# Designing a minibinder against the ribonuclease P protein component

The target is the ribonuclease P protein component from Pseudomonadota.

Target sequence: MTTDPRARFPRSARVRLRVEYTRVFEGGRRLGDSLIGLHWLPGDGEPRLGLAVSRKVDPRAVGRNRIKRALRDCMRHHRAGMAGGDYVVVARPAAARATGEQIRQSFLRLLRKAGALPGPAGGGTMPAPPPSAPPSNN

Starting binder sequence: MKAKEFLELVEDKELRLFLEIVFEEFPEDEELSKVKVKRKGNAYTITFESDGEEYEIDYEWIQ

Structure prediction before any mutation:
Amino acid sequence: MTTDPRARFPRSARVRLRVEYTRVFEGGRRLGDSLIGLHWLPGDGEPRLGLAVSRKVDPRAVGRNRIKRALRDCMRHHRAGMAGGDYVVVARPAAARATGEQIRQSFLRLLRKAGALPGPAGGGTMPAPPPSAPPSNN
Amino acid sequence: MKAKEFLELVEDKELRLFLEIVFEEFPEDEELSKVKVKRKGNAYTITFESDGEEYEIDYEWIQ
């Protein structure tokens, strides 16, 4: 008789799942990747954005402001397409080494994954839909 | 004081929600000291000490 010891879920896989995940909590969504964490509480109001950057991410105020500026500008450019409610973004240490573009792409990717923002080229649900797919989001 | 106890003292509901999210990175019984909240317009700076380390978190609402 043989027991398979590989049925266990390894610890490293659990940590990786915590970096990129979607979780539903009391009336809201929590998502994250290696650069930022996003919390969205859907609501009827216009989108509002809270930005949190700890000194653990960057001890210099100019560095923290760079991260906040990237997120602030991204939100302003996409605000009209964002679903209503409160959004809180918490920067993670890797954000200090990321470019503004990488931070913006991370934010947009998480917003789309949460359902708060349509796709990057418009109302499509898939970047390259199959030819037989109906264009319901166009 | 503990992070959970500090949150109960925060009167601004928007700031409280924000701090609940930030404190998610800490154990729920984490001891905080030297807590200060400074506000300028719609921006806040929250400072505190936990486990011998000093924290400073910039927080800003954007309409």

Every structure and outcome here reflects a computational prediction of the interface, not a laboratory measurement.

## Round 1: I21H+D58R

What do you think: does I21H+D58R push affinity up or down? Down, the prediction says, so we keep the starting design.

I21, in the binder's second helix, rests against target H39 and V88. D58, on its third strand, makes a backbone hydrogen bond to target V53 and salt bridges to R64 and K68. The variant cannot be placed reliably. Arginine probably repels those basic residues, but we cannot divide the blame between the two replacements.

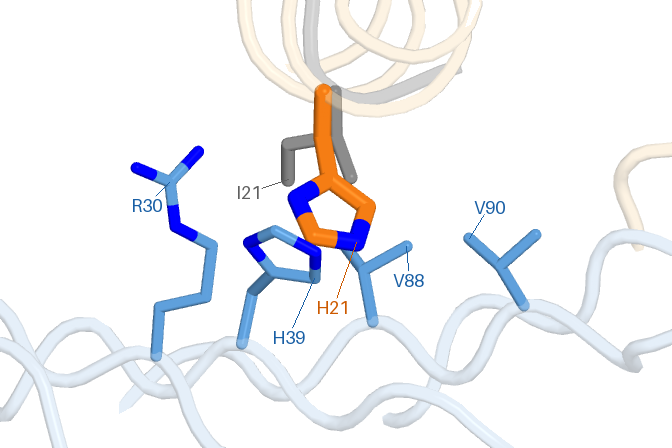
I21H overlaid on the earlier pose, with the old side chain gray, the new one orange, and target R30, H39, V88 and V90 blue. These views use one predicted model apiece and draw its polar contacts as dashes; a bond that most other predictions lack is treated as absent in the text.

## Round 2: D58Q

Would D58Q strengthen the binder's grip? No, the predicted grip weakens, and we keep aspartate.

Glutamine could still pair its backbone with target V53, but it has no charge to offer R64 and K68. No dependable binding pose emerges, so lost electrostatic attraction is only the likely explanation.

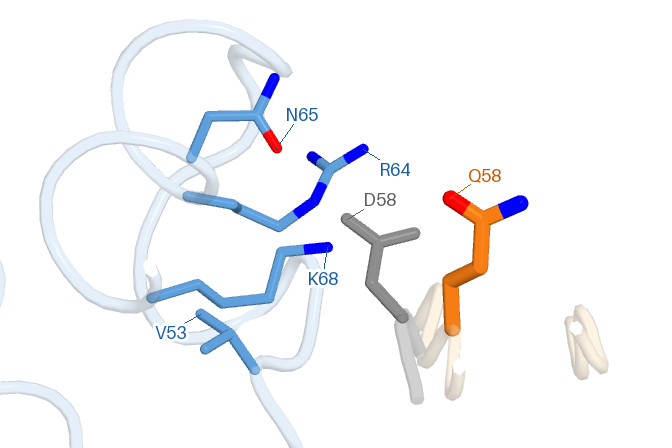
D58Q overlaid on the earlier pose, near target V53, R64, N65 and K68.

## Round 3: I62R

Does I62R leave affinity intact? No, computed affinity drops, and I62 stays.

Near the end of the binder's third strand, I62 pairs its backbone with target L49 and leans against L49 and R72. The variant's placement is uncertain. Plausibly, a positive charge is unwelcome between a leucine and another arginine.

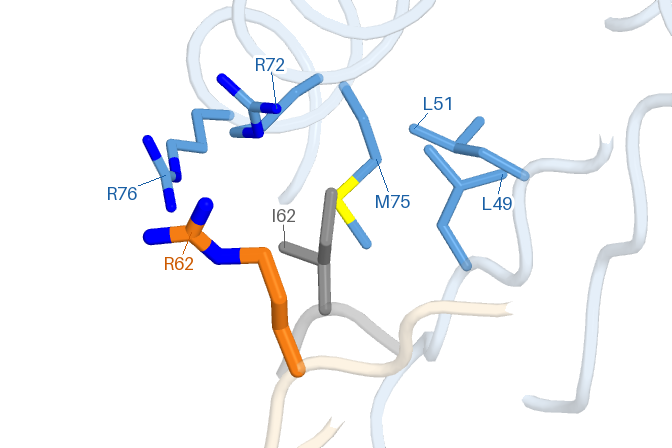
I62R overlaid on the earlier pose, near target L49, L51, R72, M75 and R76.

## Round 4: E60N+I62M

Does E60N+I62M improve complementarity with the target? No, modelled binding worsens, and neither replacement is kept.

Binder E60, on the same strand, has a backbone hydrogen bond to target L51 and a salt bridge to R72. Asparagine removes the charge, while methionine replaces branched I62 with a more flexible chain. Either could matter, and there is no trustworthy pose to consult.

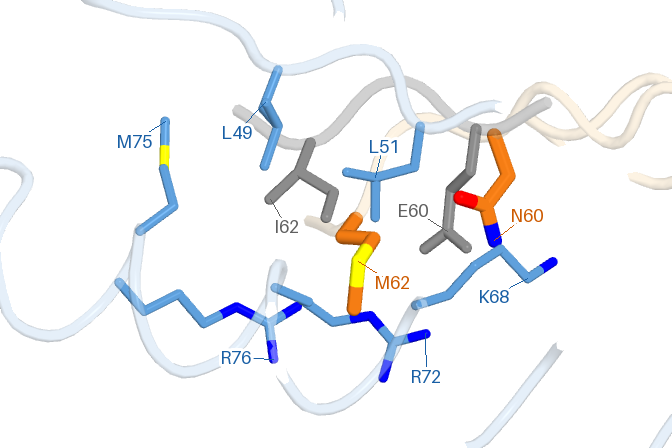
E60N+I62M overlaid on the earlier pose, near target L49, L51, K68 and R72.

## Round 5: I21L

Should we worry that I21L might harm binding? Yes, binding is predicted to worsen, so isoleucine remains.

Leucine has the same size and hydrophobic character, yet the binder no longer settles convincingly on the target. Its different branching may fit poorly against target H39 and V88, though no contacts confirm this.

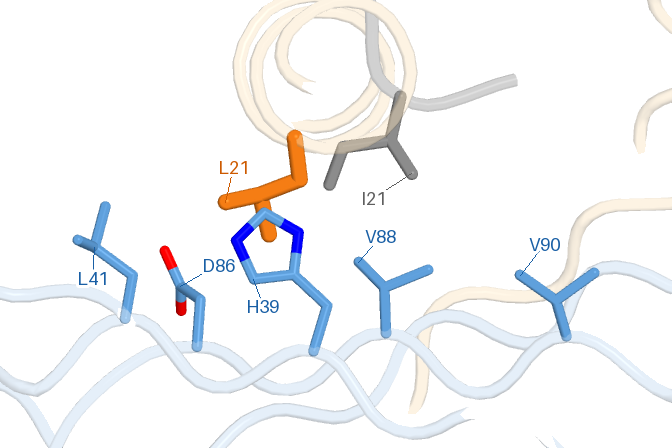
I21L beside target H39, L41, D86, V88 and V90.

## Round 6: E14D

Which way would you expect E14D to move affinity? Neither way, the prediction suggests, and we keep E14.

This glutamate in the binder's second helix lies against target R48 and forms a salt bridge with it. Aspartate offers the same charge on a shorter arm. The variant's pose is too uncertain to show whether the bridge survives, so read the tie cautiously.

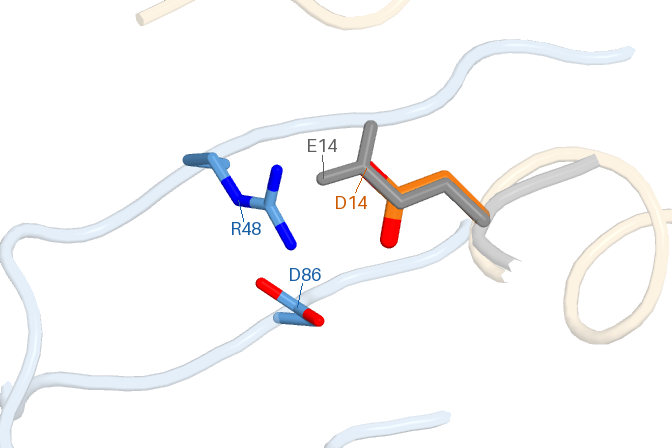
E14D overlaid on the earlier pose, near target R48 and D86.

## Round 7: I21A

Would I21A tighten the binder's hold? No, predicted binding stays roughly where it was, and alanine is not adopted.

Like isoleucine, alanine touches target H39 and V88. The binder shifts, bringing its E24 against target H39 and its E25 against target V90, which may compensate for the smaller side chain. Since leucine fares worse, shape seems to matter more here than bulk.

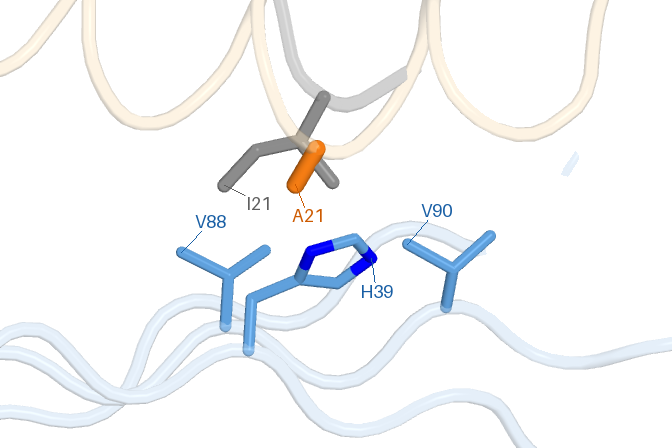
I21A beside target H39, V88 and V90.

## Round 8: I57V

Does affinity survive I57V? Yes, computed affinity is about the same, and without a gain we retain I57.

On the binder's third strand, isoleucine reaches target A52 and S54, while the shorter valine reaches only A52. The S54 contact apparently contributes little.

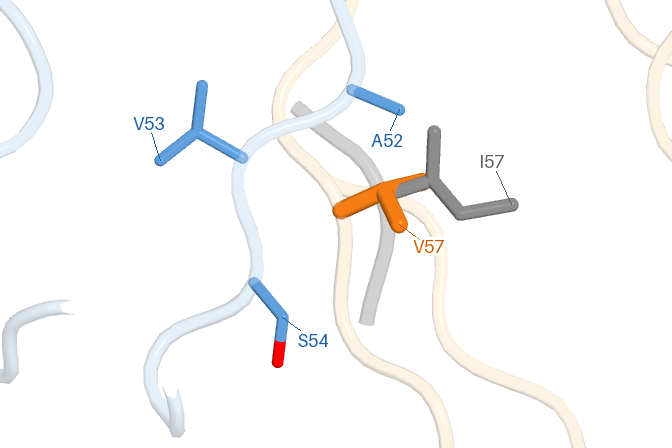
I57V near target A52, V53 and S54, with the earlier binder overlaid on the variant's pose.

## Round 9: E60P

Does E60P make the two surfaces a better match? No, modelled binding worsens, and proline is dropped.

Proline lacks the amide hydrogen used in strand pairing and constrains the backbone. It probably disturbs the hydrogen bonding to target L51, besides giving up the salt bridge to R72, although the prediction yields no clear arrangement to check.

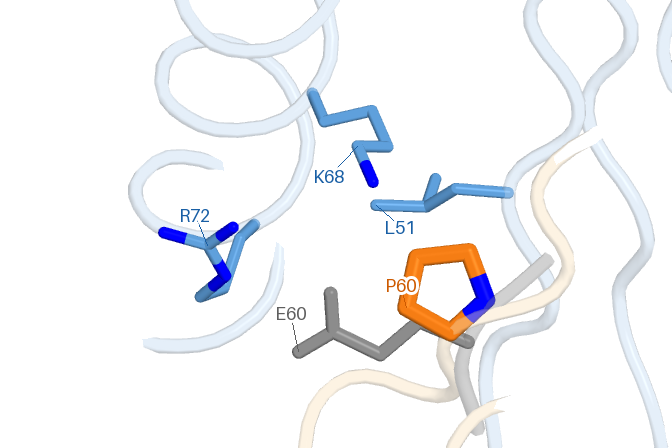
E60P overlaid on the earlier pose, near target L51, K68 and R72.

## Round 10: D58N

Is there reason to fear D58N? Yes, binding is predicted to suffer, so D58 stays.

Asparagine nearly preserves aspartate's shape, but the binder again lacks a reliable placement. Together with D58Q, this suggests that target R64 and K68 favor the negative charge itself.

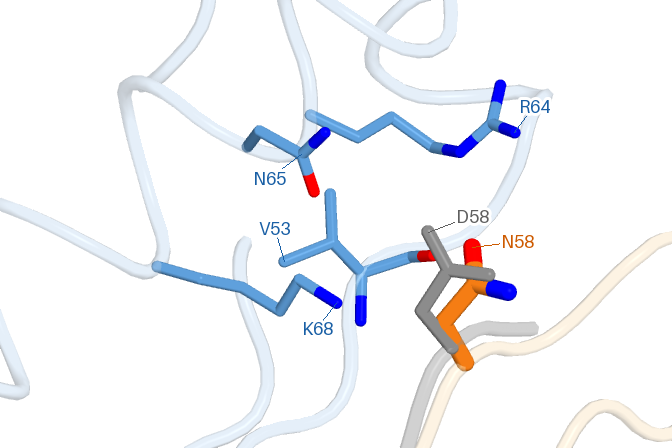
D58N overlaid on the earlier pose, near target V53, R64, N65 and K68.

## Round 11: V22F+E60I

Would you bet on V22F+E60I raising affinity or lowering it? Predicted affinity falls, and the pair is set aside.

V22, in the binder's second helix, only grazes target A52, and a phenylalanine ring might crowd that space or the binder's own core. Isoleucine at binder position 60 gives up the salt bridge to target R72. With the pose unresolved and both changed together, neither can be singled out.

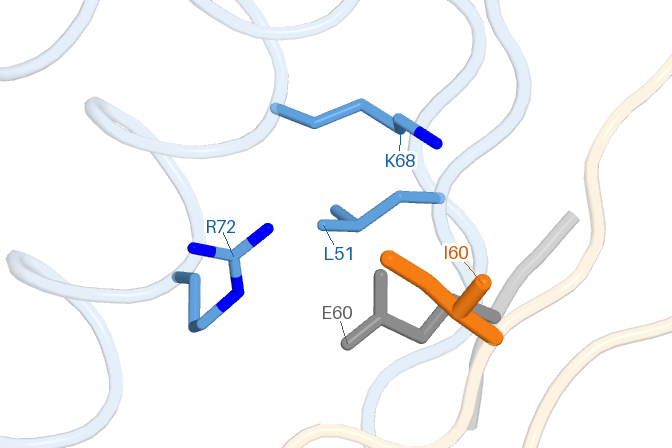
E60I overlaid on the earlier pose, near target L51, K68 and R72.

## Round 12: E53V

Would E53V give a firmer grip? No, the modelled grip loosens, and the starting sequence is still the best design so far.

Binder E53, early in the third strand, forms a salt bridge with target K56. Valine cannot, which may explain the decline, though where this variant sits is unclear.

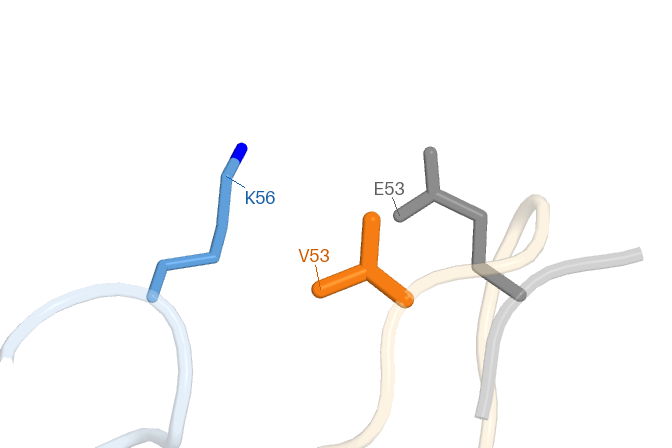
E53V beside target K56.

## Round 13: E20M

Does E20M leave affinity where it is? No, predicted affinity actually increases, and this becomes the best design so far.

Binder E20, in the second helix, has no consistent partner. Methionine nestles among the target's L17, E20, Y21, V24 and F25. A flexible nonpolar chain probably suits this largely hydrophobic patch better than an acid does. Binder L7 and R16 also gain contact with target L17, although binder R16 now approaches the like charge of the target's own R16.

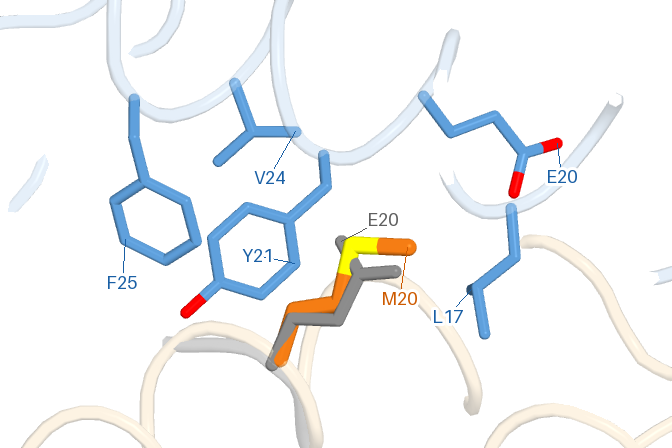
E20M near target L17, E20, Y21, V24 and F25, with the earlier binder overlaid on the variant's pose.

## Round 14: K4Y+F18G

Does K4Y+F18G improve the fit at the interface? Yes, modelled binding improves greatly, and both replacements are carried forward.

In the binder's first helix, K4 merely brushes target L17, whereas tyrosine lies against target F9 and P10, good partners for an aromatic ring. In the second helix, F18 presses on target G50 and V88, while glycine hardly reaches V88.

Removing that ring may let its neighbors settle closer: binder L17 now meets target V88, binder Y59 meets target G50, and binder D58 rests on target R64. Contacts from binder R16 to target L17 and binder I57 to target A52 disappear. Neither replacement is tried alone, so the credit belongs to the pair.

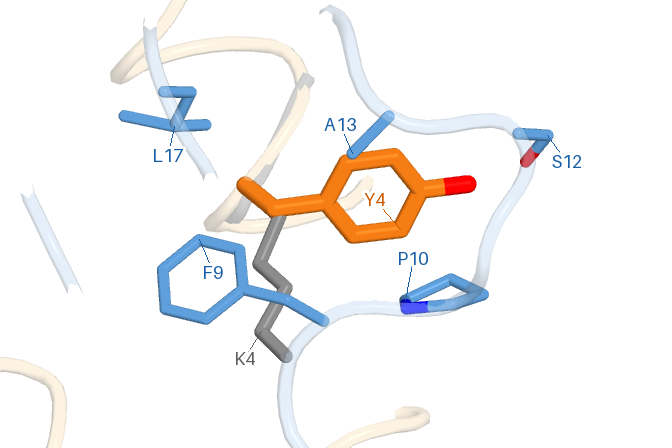
K4Y near target F9, P10, S12, A13 and L17, with the earlier binder overlaid on the variant's pose.

## Round 15: E24R

Should E24R make us nervous? No, it seems to leave predicted binding alone, and we keep E24.

From the binder's second helix, E24 now forms salt bridges with target R8 and R30, hydrogen-bonds to Y21 and touches F25. Arginine retains only the F25 contact and puts positive charge near target R30. You might expect a penalty, and the contacts do not explain its absence.

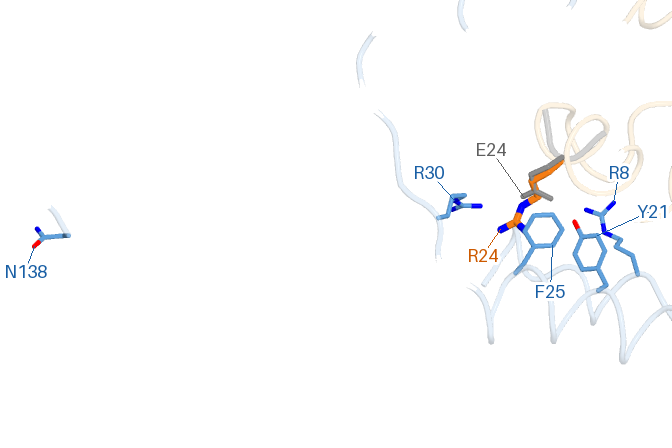
E24R beside target R8, Y21, F25 and R30.

## Round 16: E24R+Y59I

What is your guess for E24R+Y59I, affinity up or down? Far down in the prediction, and both are discarded.

Binder R24 lies against target F25 and R30, still facing a like charge. On the third strand, Y59 spans target G50, L51 and A52, but isoleucine covers only A52. Binder Y4 also loses target F9, and gains elsewhere, including a salt bridge from binder D58 to target K68, do not compensate. Because E24R alone changes little, losing the broad tyrosine ring is the likely cause, at least in this combination.

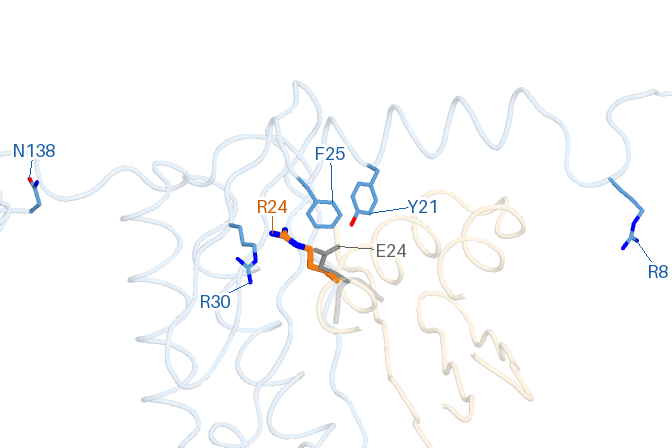
E24R in the paired variant, beside target R8, Y21, F25 and R30.

## Round 17: E56Q

Would E56Q strengthen the grip on the target? Yes, computed binding strengthens, and Q56 joins the best design so far.

On the binder's third strand, glutamine preserves both the backbone hydrogen bond and the packing with target R55, but loses glutamate's salt bridges to R55 and R64. The contacts alone do not account for a gain. Perhaps those bridges fail to repay the cost of drawing a charge out of water.

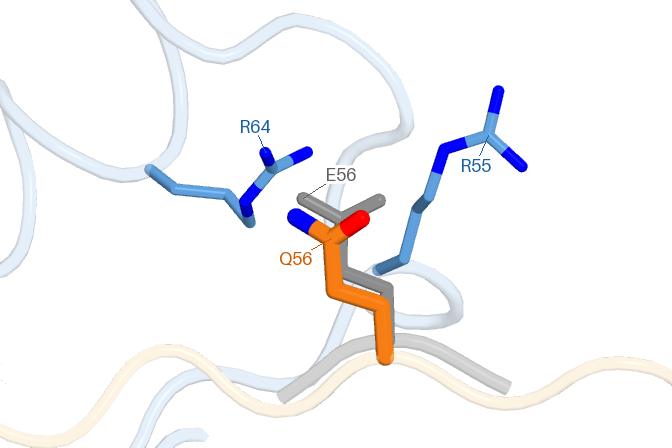
E56Q beside target R55 and R64.

## Round 18: E14D

Does E14D leave affinity intact in this newer setting? No, predicted affinity drops, so E14 stays.

Both acids form a salt bridge with target R48. With aspartate, binder Q63 loses its contact with that arginine, while binder I57 and W61 gain target S54 and V88, respectively. These shifts offer no clear cause, but comparison with round 6 suggests that tolerance for a shorter side chain depends on the surrounding design.

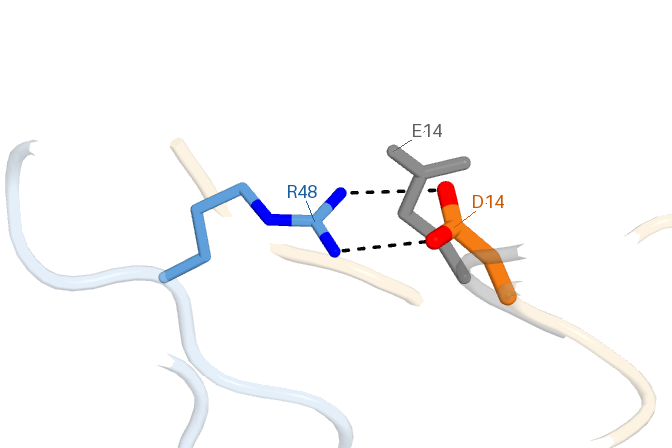
E14D beside target R48.

## Round 19: F23L+E28L+E60I

Does F23L+E28L+E60I improve complementarity? Yes, modelled binding improves, and all three replacements are kept.

Binder position 23, in the second helix, makes no lasting target contact before or after. In a binder loop, E28 only skims target Y21, whereas leucine settles against it. Binder I60 keeps the backbone hydrogen bond to target L51 and trades salt bridges with K68 and R72 for packing against L51 and K68. Meanwhile, binder D58 regains its salt bridge to target K68, and binder I57 touches target S54.

Added nonpolar contact plausibly helps, but no replacement is isolated. E60I also appears in the weaker variant of round 11, so its companions or the surrounding design evidently matter.

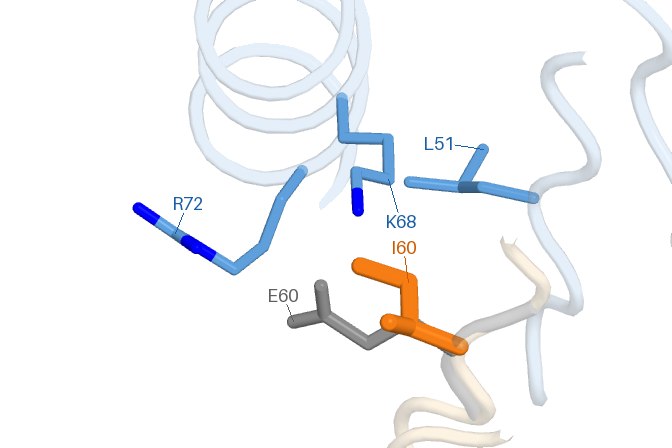
E60I beside target L51, K68 and R72.

## What the target wants from a binder

The best design overall carries K4Y+F18G+E20M+F23L+E28L+E56Q+E60I. It is predicted to bind far better than the start, with a confidently modelled interface.

Final sequence: MKAYEFLELVEDKELRLGLMIVLEEFPLDEELSKVKVKRKGNAYTITFESDGEEYQIDYIWIQ

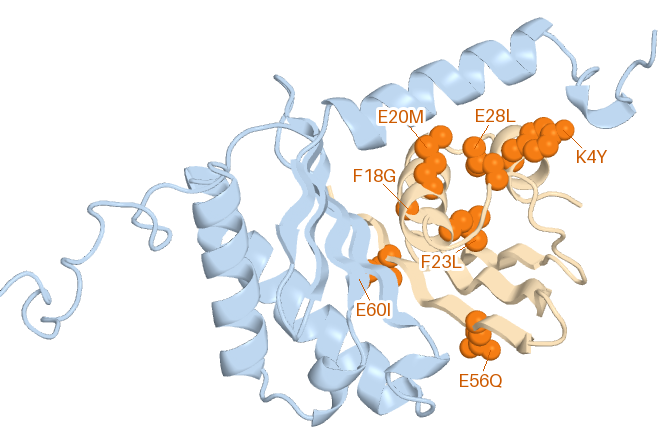
The whole final complex, with the target pale blue, the binder pale orange and side chains that differ from the start as orange spheres.

So what do the predictions favor? First, they favor a binder strand whose positions 56, 58, 60 and 62 pair backbone to backbone with target R55, V53, L51 and L49. Along it, they prefer a broad aromatic residue at 59 and isoleucine at 62, with W61 covering target R48 through G50.

Second, they favor acids at particular places: binder D58 facing target R64 and K68, binder E53 facing target K56, and binder E14 facing target R48. This basic surface does not reward every salt bridge, since neutral glutamine does better at binder position 56 and isoleucine can serve at 60.

Third, they favor nonpolar coverage beyond the strand, with binder M20 on target Y21, V24 and F25, and binder I21 on target H39 and V88. Binder Y4 with G18, and L28 with L23 and I60, are supported only as groups.

The predictions argue against neutralizing binder D58 or putting valine at 53, proline at 60, arginine at 62 or isoleucine at 59. Even conservative replacements such as I21L and E14D can cost predicted affinity, so each needs checking in the design that will carry it.